# Antibody Fv substitutions against ferrous iron transport protein A

The target is ferrous iron transport protein A from Clostridiaceae. Its binding site combines both ends of the chain with neighbouring strands and short helices.

Target sequence: MMPLSFVNSGEVVEIIKIVGNENFVKRLMEMGFNTGSQVKMVKNSDGNLIVGLGEGRIVLGRAMAGKVMVSN

Starting Fv: VH: EVQLQQSGPELVKPGASVKISCKASGYTSDKYSMHWVKQSHGKSLEWVGYTFPGPIVAGYNQKFKSKATLTLDNSSRTAYMELRSLTSEDSAVYYCVRINYGGRYREILYWGQGTTLTVSS VL: DIKMTQSPSSMYASLGERVTITCKASQGIKNNLSWFQQKPGKSPKTLIYRASNLMDGVPSRFSGSGSGQDYSLTISSLEYEDMGIYYCLQTYDDYLTFGAGTKLELK

Numbering is sequential within each chain. All structures and binding effects are computed estimates that await experimental confirmation.

Initially, VH covers the target's hydrophobic Met1, Met2, Pro3 and Phe6, while VL meets its Glu14, Ile16, Lys17 and Ser71. Each design modifies the incumbent, the best design so far, and replaces it only if predicted to bind better.

## VH P55V

Predicted binding by the VH P55V variant resembles that of the incumbent. Pro55 in CDR-H2 rests against target Ala63, whereas valine makes no lasting contact, suggesting that this interaction contributes little.

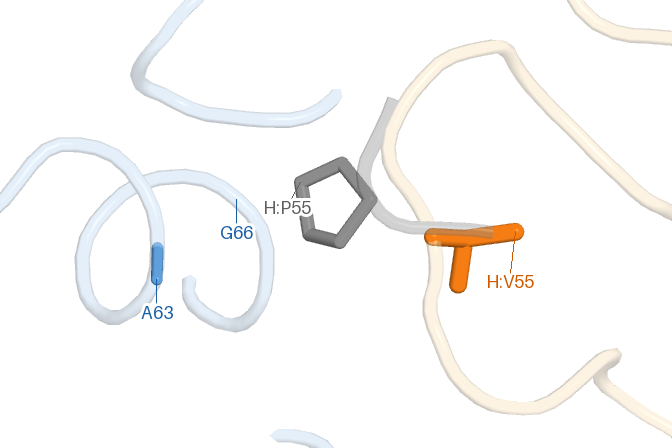
VH P55V near target Ala63 and Gly66, with the old side chain gray, the new one orange and target residues blue. The close-ups each come from a single predicted structure, whose polar contacts are dashed; only those that persist from model to model count as bonds in the text.

## VH F52Y

In this model, VH F52Y appears to leave the Fv no better or worse at binding. Phe52 in CDR-H2 contacts target Met1, Met2, Pro3, Phe6 and Met69. Tyrosine hydrogen-bonds to the Met1 backbone but loses side-chain packing with Met1 and Met69, apparently an even trade.

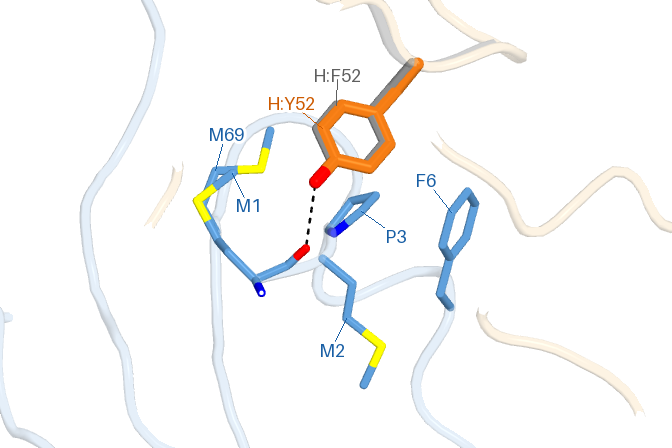
VH F52Y with target Met1, Met2, Pro3, Phe6 and Met69.

## VL Y92K

Against the incumbent, VL Y92K has the advantage in predicted binding and is carried forward. This CDR-L3 position exchanges a hydrogen bond to target Glu14 for a salt bridge and keeps its backbone hydrogen bond to Ser71. Charge pairing seems to outweigh the lost aromatic packing against Ile16 and Ser71.

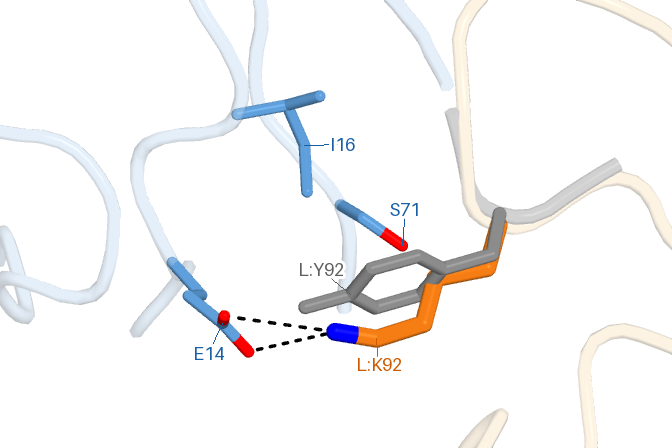
VL Y92K with target Glu14, Ile16 and Ser71.

## VH Y32K/Y101E and VL K92P

Computed binding by VH Y32K/Y101E with VL K92P trails the incumbent's by a wide margin. The variant cannot be placed reliably, so explanations are tentative. VH Tyr32 only grazes target Phe6, but VH Tyr101 covers Met1, Met2 and Phe6, a greasy surface poorly suited to glutamate. Proline also removes the charge that pairs with target Glu14.

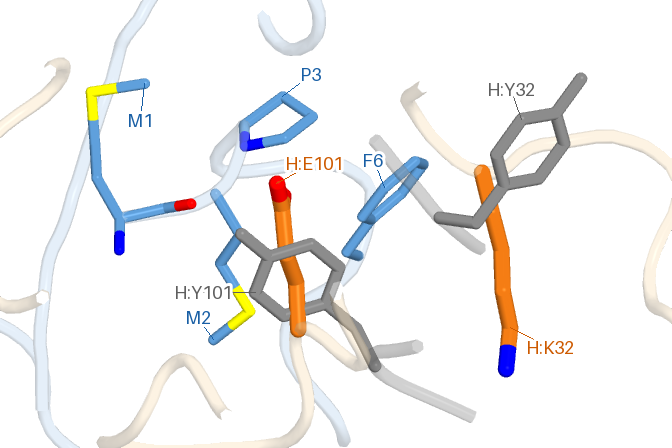
VH Y32K/Y101E laid onto the earlier pose, with target Met1, Met2, Pro3 and Phe6.

## VH K31M/Y50M and VL K30A

VH K31M/Y50M with VL K30A appears to weaken modelled binding. In CDR-H1, Met31 still meets target Phe6 but lacks lysine's hydrogen bond to Asn8. VH Met50 largely gives up tyrosine's contact with target Met1, and VL Ala30 loses the Glu14 salt bridge. Any of these losses could contribute.

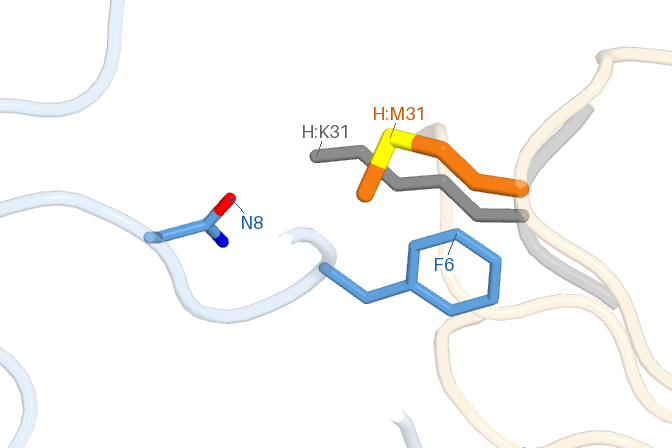
VH K31M with target Phe6 and Asn8.

## VH F52Y/Y101F/E107D

Between VH F52Y/Y101F/E107D and the incumbent, predicted binding favors the incumbent. Phe101 in CDR-H3 preserves the hydrophobic contacts but loses tyrosine's hydrogen bond to the target Met1 backbone, although Tyr52 forms one. Residue 107 remains marginal, and VL Asn32 loses its bond to target Ser71. F52Y alone is neutral in the earlier design, which points to the other substitutions or the combination.

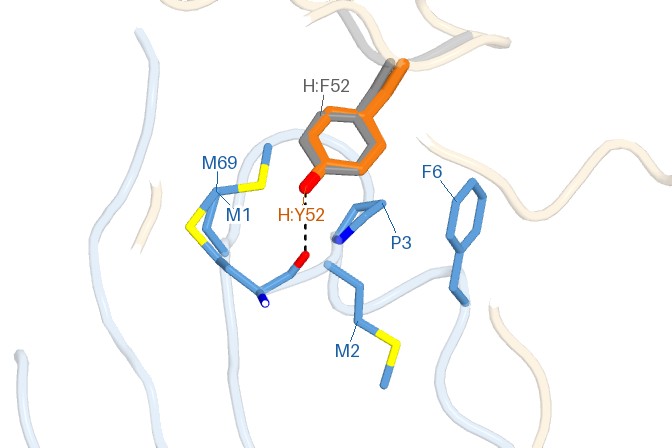
VH F52Y with target Met1, Met2, Pro3, Phe6 and Met69.

## VH K31F and VL K92R/D94Y

Predicted binding by VH K31F with VL K92R/D94Y falls far below the incumbent's, and no dependable binding geometry emerges. Arginine retains the positive charge, but phenylalanine cannot reproduce the hydrogen bond to target Asn8, nor tyrosine the salt bridge to target Lys17. These are plausible but unseparated causes.

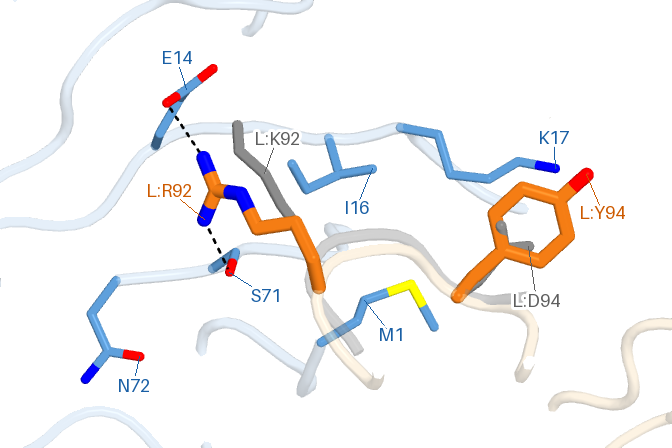
VL K92R/D94Y with target Met1, Glu14, Ile16, Lys17 and Ser71.

## VH Y105F/I108L and VL L96Y

In the model, VH Y105F/I108L with VL L96Y improves binding and becomes the incumbent. None of the original residues holds a steady target contact. Now VH Phe105 lies against target Asn72 and VL Tyr96 hydrogen-bonds to the Met1 backbone, while VH Leu108 stays uninvolved. Engaging both chain ends may offset losses elsewhere, including the salt bridge from VH Arg106 to target Glu11.

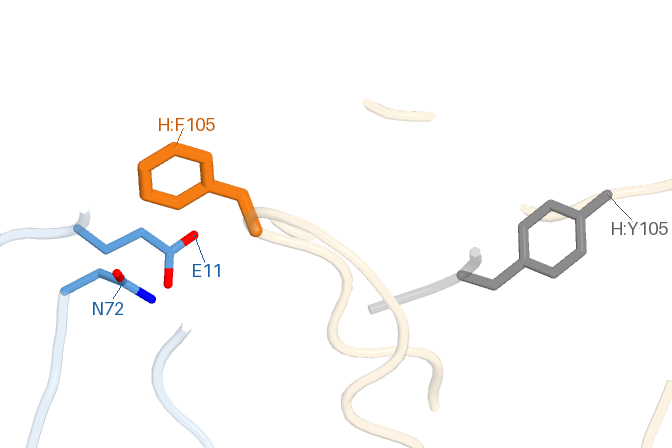
VH Y105F near target Glu11 and Asn72, with the old binder laid onto the new pose.

## VH Y32F

VH Y32F ties with the incumbent in predicted binding and is not retained. Either ring at this CDR-H1 position only brushes target Phe6, so the hydroxyl appears dispensable.

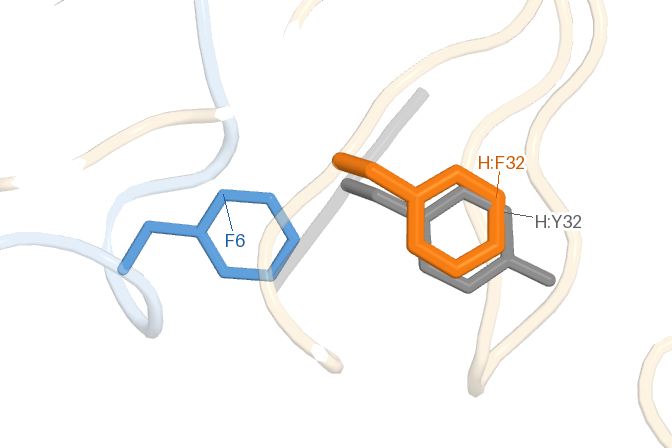
VH Y32F with target Phe6.

## VH P53S/G102P and VL Y95P

Computed binding by VH P53S/G102P with VL Y95P surpasses the incumbent's, and all three substitutions are kept. Ser53 only skims target Phe6, and neither new proline makes steady contact, so the effect is probably indirect, perhaps through loop shape. VH Glu107 now hydrogen-bonds to the target Met1 backbone as VH Tyr101 lets go. VL Asp93 gains packing against Ile16 and a salt bridge to Lys17, while VL Lys92 loses its backbone bond to Ser71.

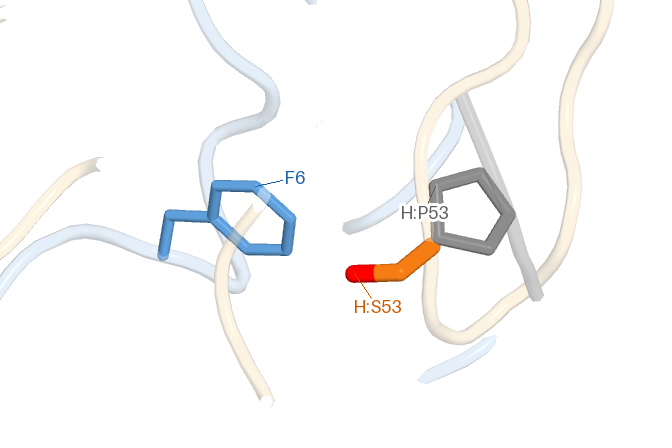
VH P53S with target Phe6.

## VH K31N/Y101N/F105Y

VH K31N/Y101N/F105Y appears to leave the Fv much worse at binding in this model. Asn31 loses lysine's hydrogen bonds to target Asn8 and the Phe6 backbone. In CDR-H3, Asn101 gives up Met2 and Phe6, and Tyr105 gives up Met2, Val13 and Asn72. The more polar side chains probably suit this largely hydrophobic surface poorly.

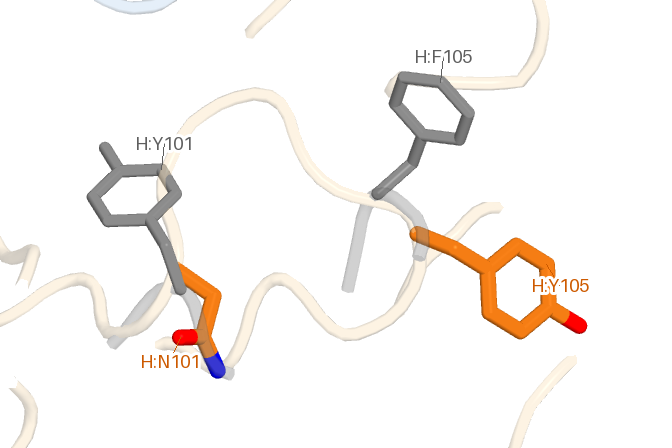
VH Y101N/F105Y with the old binder laid onto the new pose and no target residue close enough to draw.

## VH K31R/S53Y and VL Y96M

Compared with VH K31R/S53Y plus VL Y96M, the incumbent holds a large advantage in predicted binding. Arg31 preserves lysine's interactions, but Tyr53 finds no stable contact and Met96 loses both the packing and the hydrogen bond with target Met1. The pose shifts, separating VH Tyr50 from Met1 and VH Tyr101 from Met2. A loosened hold on the target's N-terminus is a likely explanation.

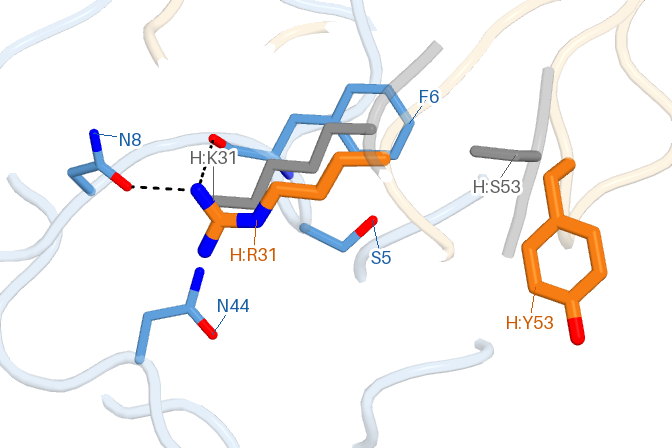
VH K31R/S53Y with target Ser5, Phe6, Asn8 and Asn44.

## VH R104K and VL N32Y

Predicted binding by VH R104K with VL N32Y exceeds that of the incumbent, which it replaces. In CDR-L1, Asn32 hydrogen-bonds to target Ser71 and Asn72. Tyrosine instead lies against Ser71 and bonds to both the backbone and side chain of Asn72. VH Lys104 loses the backbone bond that Arg104 makes to target Glu11, and VL Tyr96 loses its bond to Met1. The fit of Tyr32 may explain the gain, although the substitutions are not separated.

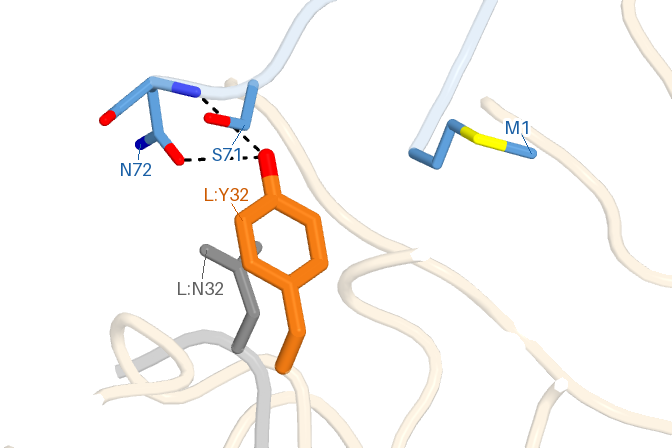
VL N32Y with target Met1, Ser71 and Asn72.

## VL Y32I

In this model, VL Y32I appears to weaken binding. Isoleucine cannot form tyrosine's hydrogen bonds to target Asn72 and scarcely reaches Ser71. VL Lys30 and Lys92 also lose contacts with these residues. This single substitution suggests that the position needs reach and a polar group, beyond hydrophobicity alone.

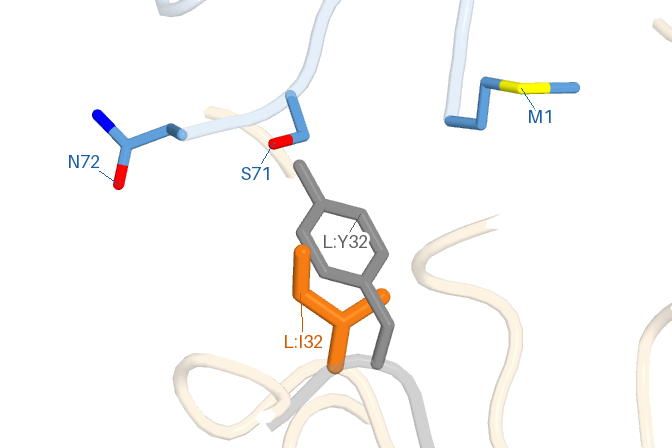
VL Y32I with target Met1, Ser71 and Asn72.

## VH Y101W and VL R50Q

Between VH Y101W with VL R50Q and the incumbent, computed binding favors the incumbent. Tryptophan keeps contact with target Met2 and Phe6 and adds Met1, but glutamine in CDR-L2 loses arginine's hydrogen bond to Asn72. That loss may outweigh the added packing, or the larger ring may fit less well.

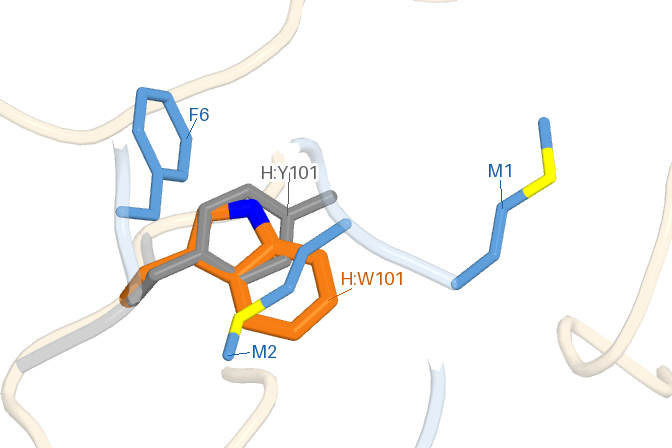
VH Y101W with target Met1, Met2 and Phe6.

## VH Y50I and VL R50L/D93K

Predicted binding by VH Y50I with VL R50L/D93K lags far behind the incumbent's. VH Ile50 loses contact with target Met1, and VL Leu50 loses the Asn72 hydrogen bond. VL Lys93 still meets Ile16 but replaces the Lys17 salt bridge with a probably repulsive like charge. New hydrogen bonds from VL Lys92 and Tyr96 apparently do not compensate.

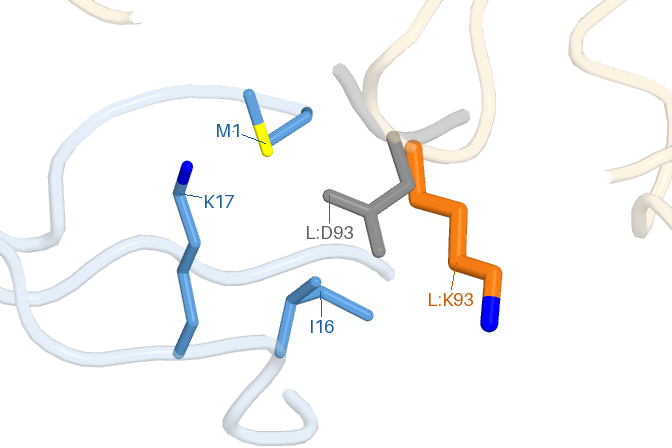
VL D93K with target Met1, Ile16 and Lys17.

## Resulting design and interface requirements

The best design carries VH P53S/G102P/R104K/Y105F/I108L and VL N32Y/Y92K/Y95P/L96Y. It is predicted to bind far better than the starting Fv, with a confidently modelled interface.

Final Fv: VH: EVQLQQSGPELVKPGASVKISCKASGYTSDKYSMHWVKQSHGKSLEWVGYTFSGPIVAGYNQKFKSKATLTLDNSSRTAYMELRSLTSEDSAVYYCVRINYPGKFRELLYWGQGTTLTVSS VL: DIKMTQSPSSMYASLGERVTITCKASQGIKNYLSWFQQKPGKSPKTLIYRASNLMDGVPSRFSGSGSGQDYSLTISSLEYEDMGIYYCLQTKDDPYTFGAGTKLELK

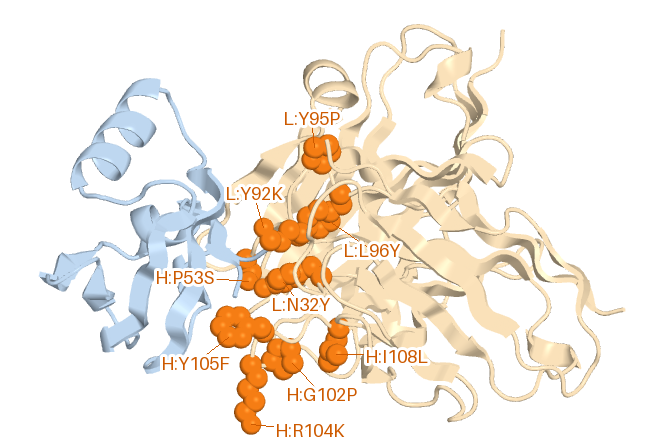
The final complex, with the target pale blue, the binder pale orange and side chains that differ from the start as orange spheres.

The predictions favor aromatic cover over the target's N-terminal patch. VH Tyr50 and VL Tyr96 meet Met1, VH Phe52 and Tyr101 meet Met2 and Phe6, and VH Phe105 spans Met2, Val13 and Asn72. Polar partners border this patch: VH Glu107 and the VL Thr91 backbone bond to the Met1 backbone, and VH Lys31 bonds to Asn8 and the Phe6 backbone.

Along the strands, the models favor complementary charges, with VL Lys30 at target Glu14 and VL Asp93 and Asp94 at Lys17. Lysine is also preferred to tyrosine at VL 92, although its final contact is with Ser71. At target Asn72, the models favor long hydrogen-bonding side chains, supplied by VL Tyr32 and Arg50. Prolines at VH 102 and VL 95 may support the loops indirectly.

The predictions argue against isoleucine at VL 32 and, with less certainty because the substitutions occur in groups, against small polar or acidic residues at VH 101, non-aromatic residues facing target Met1 at VH 50 or VL 96, and removing or reversing the charges facing target Glu14 and Lys17.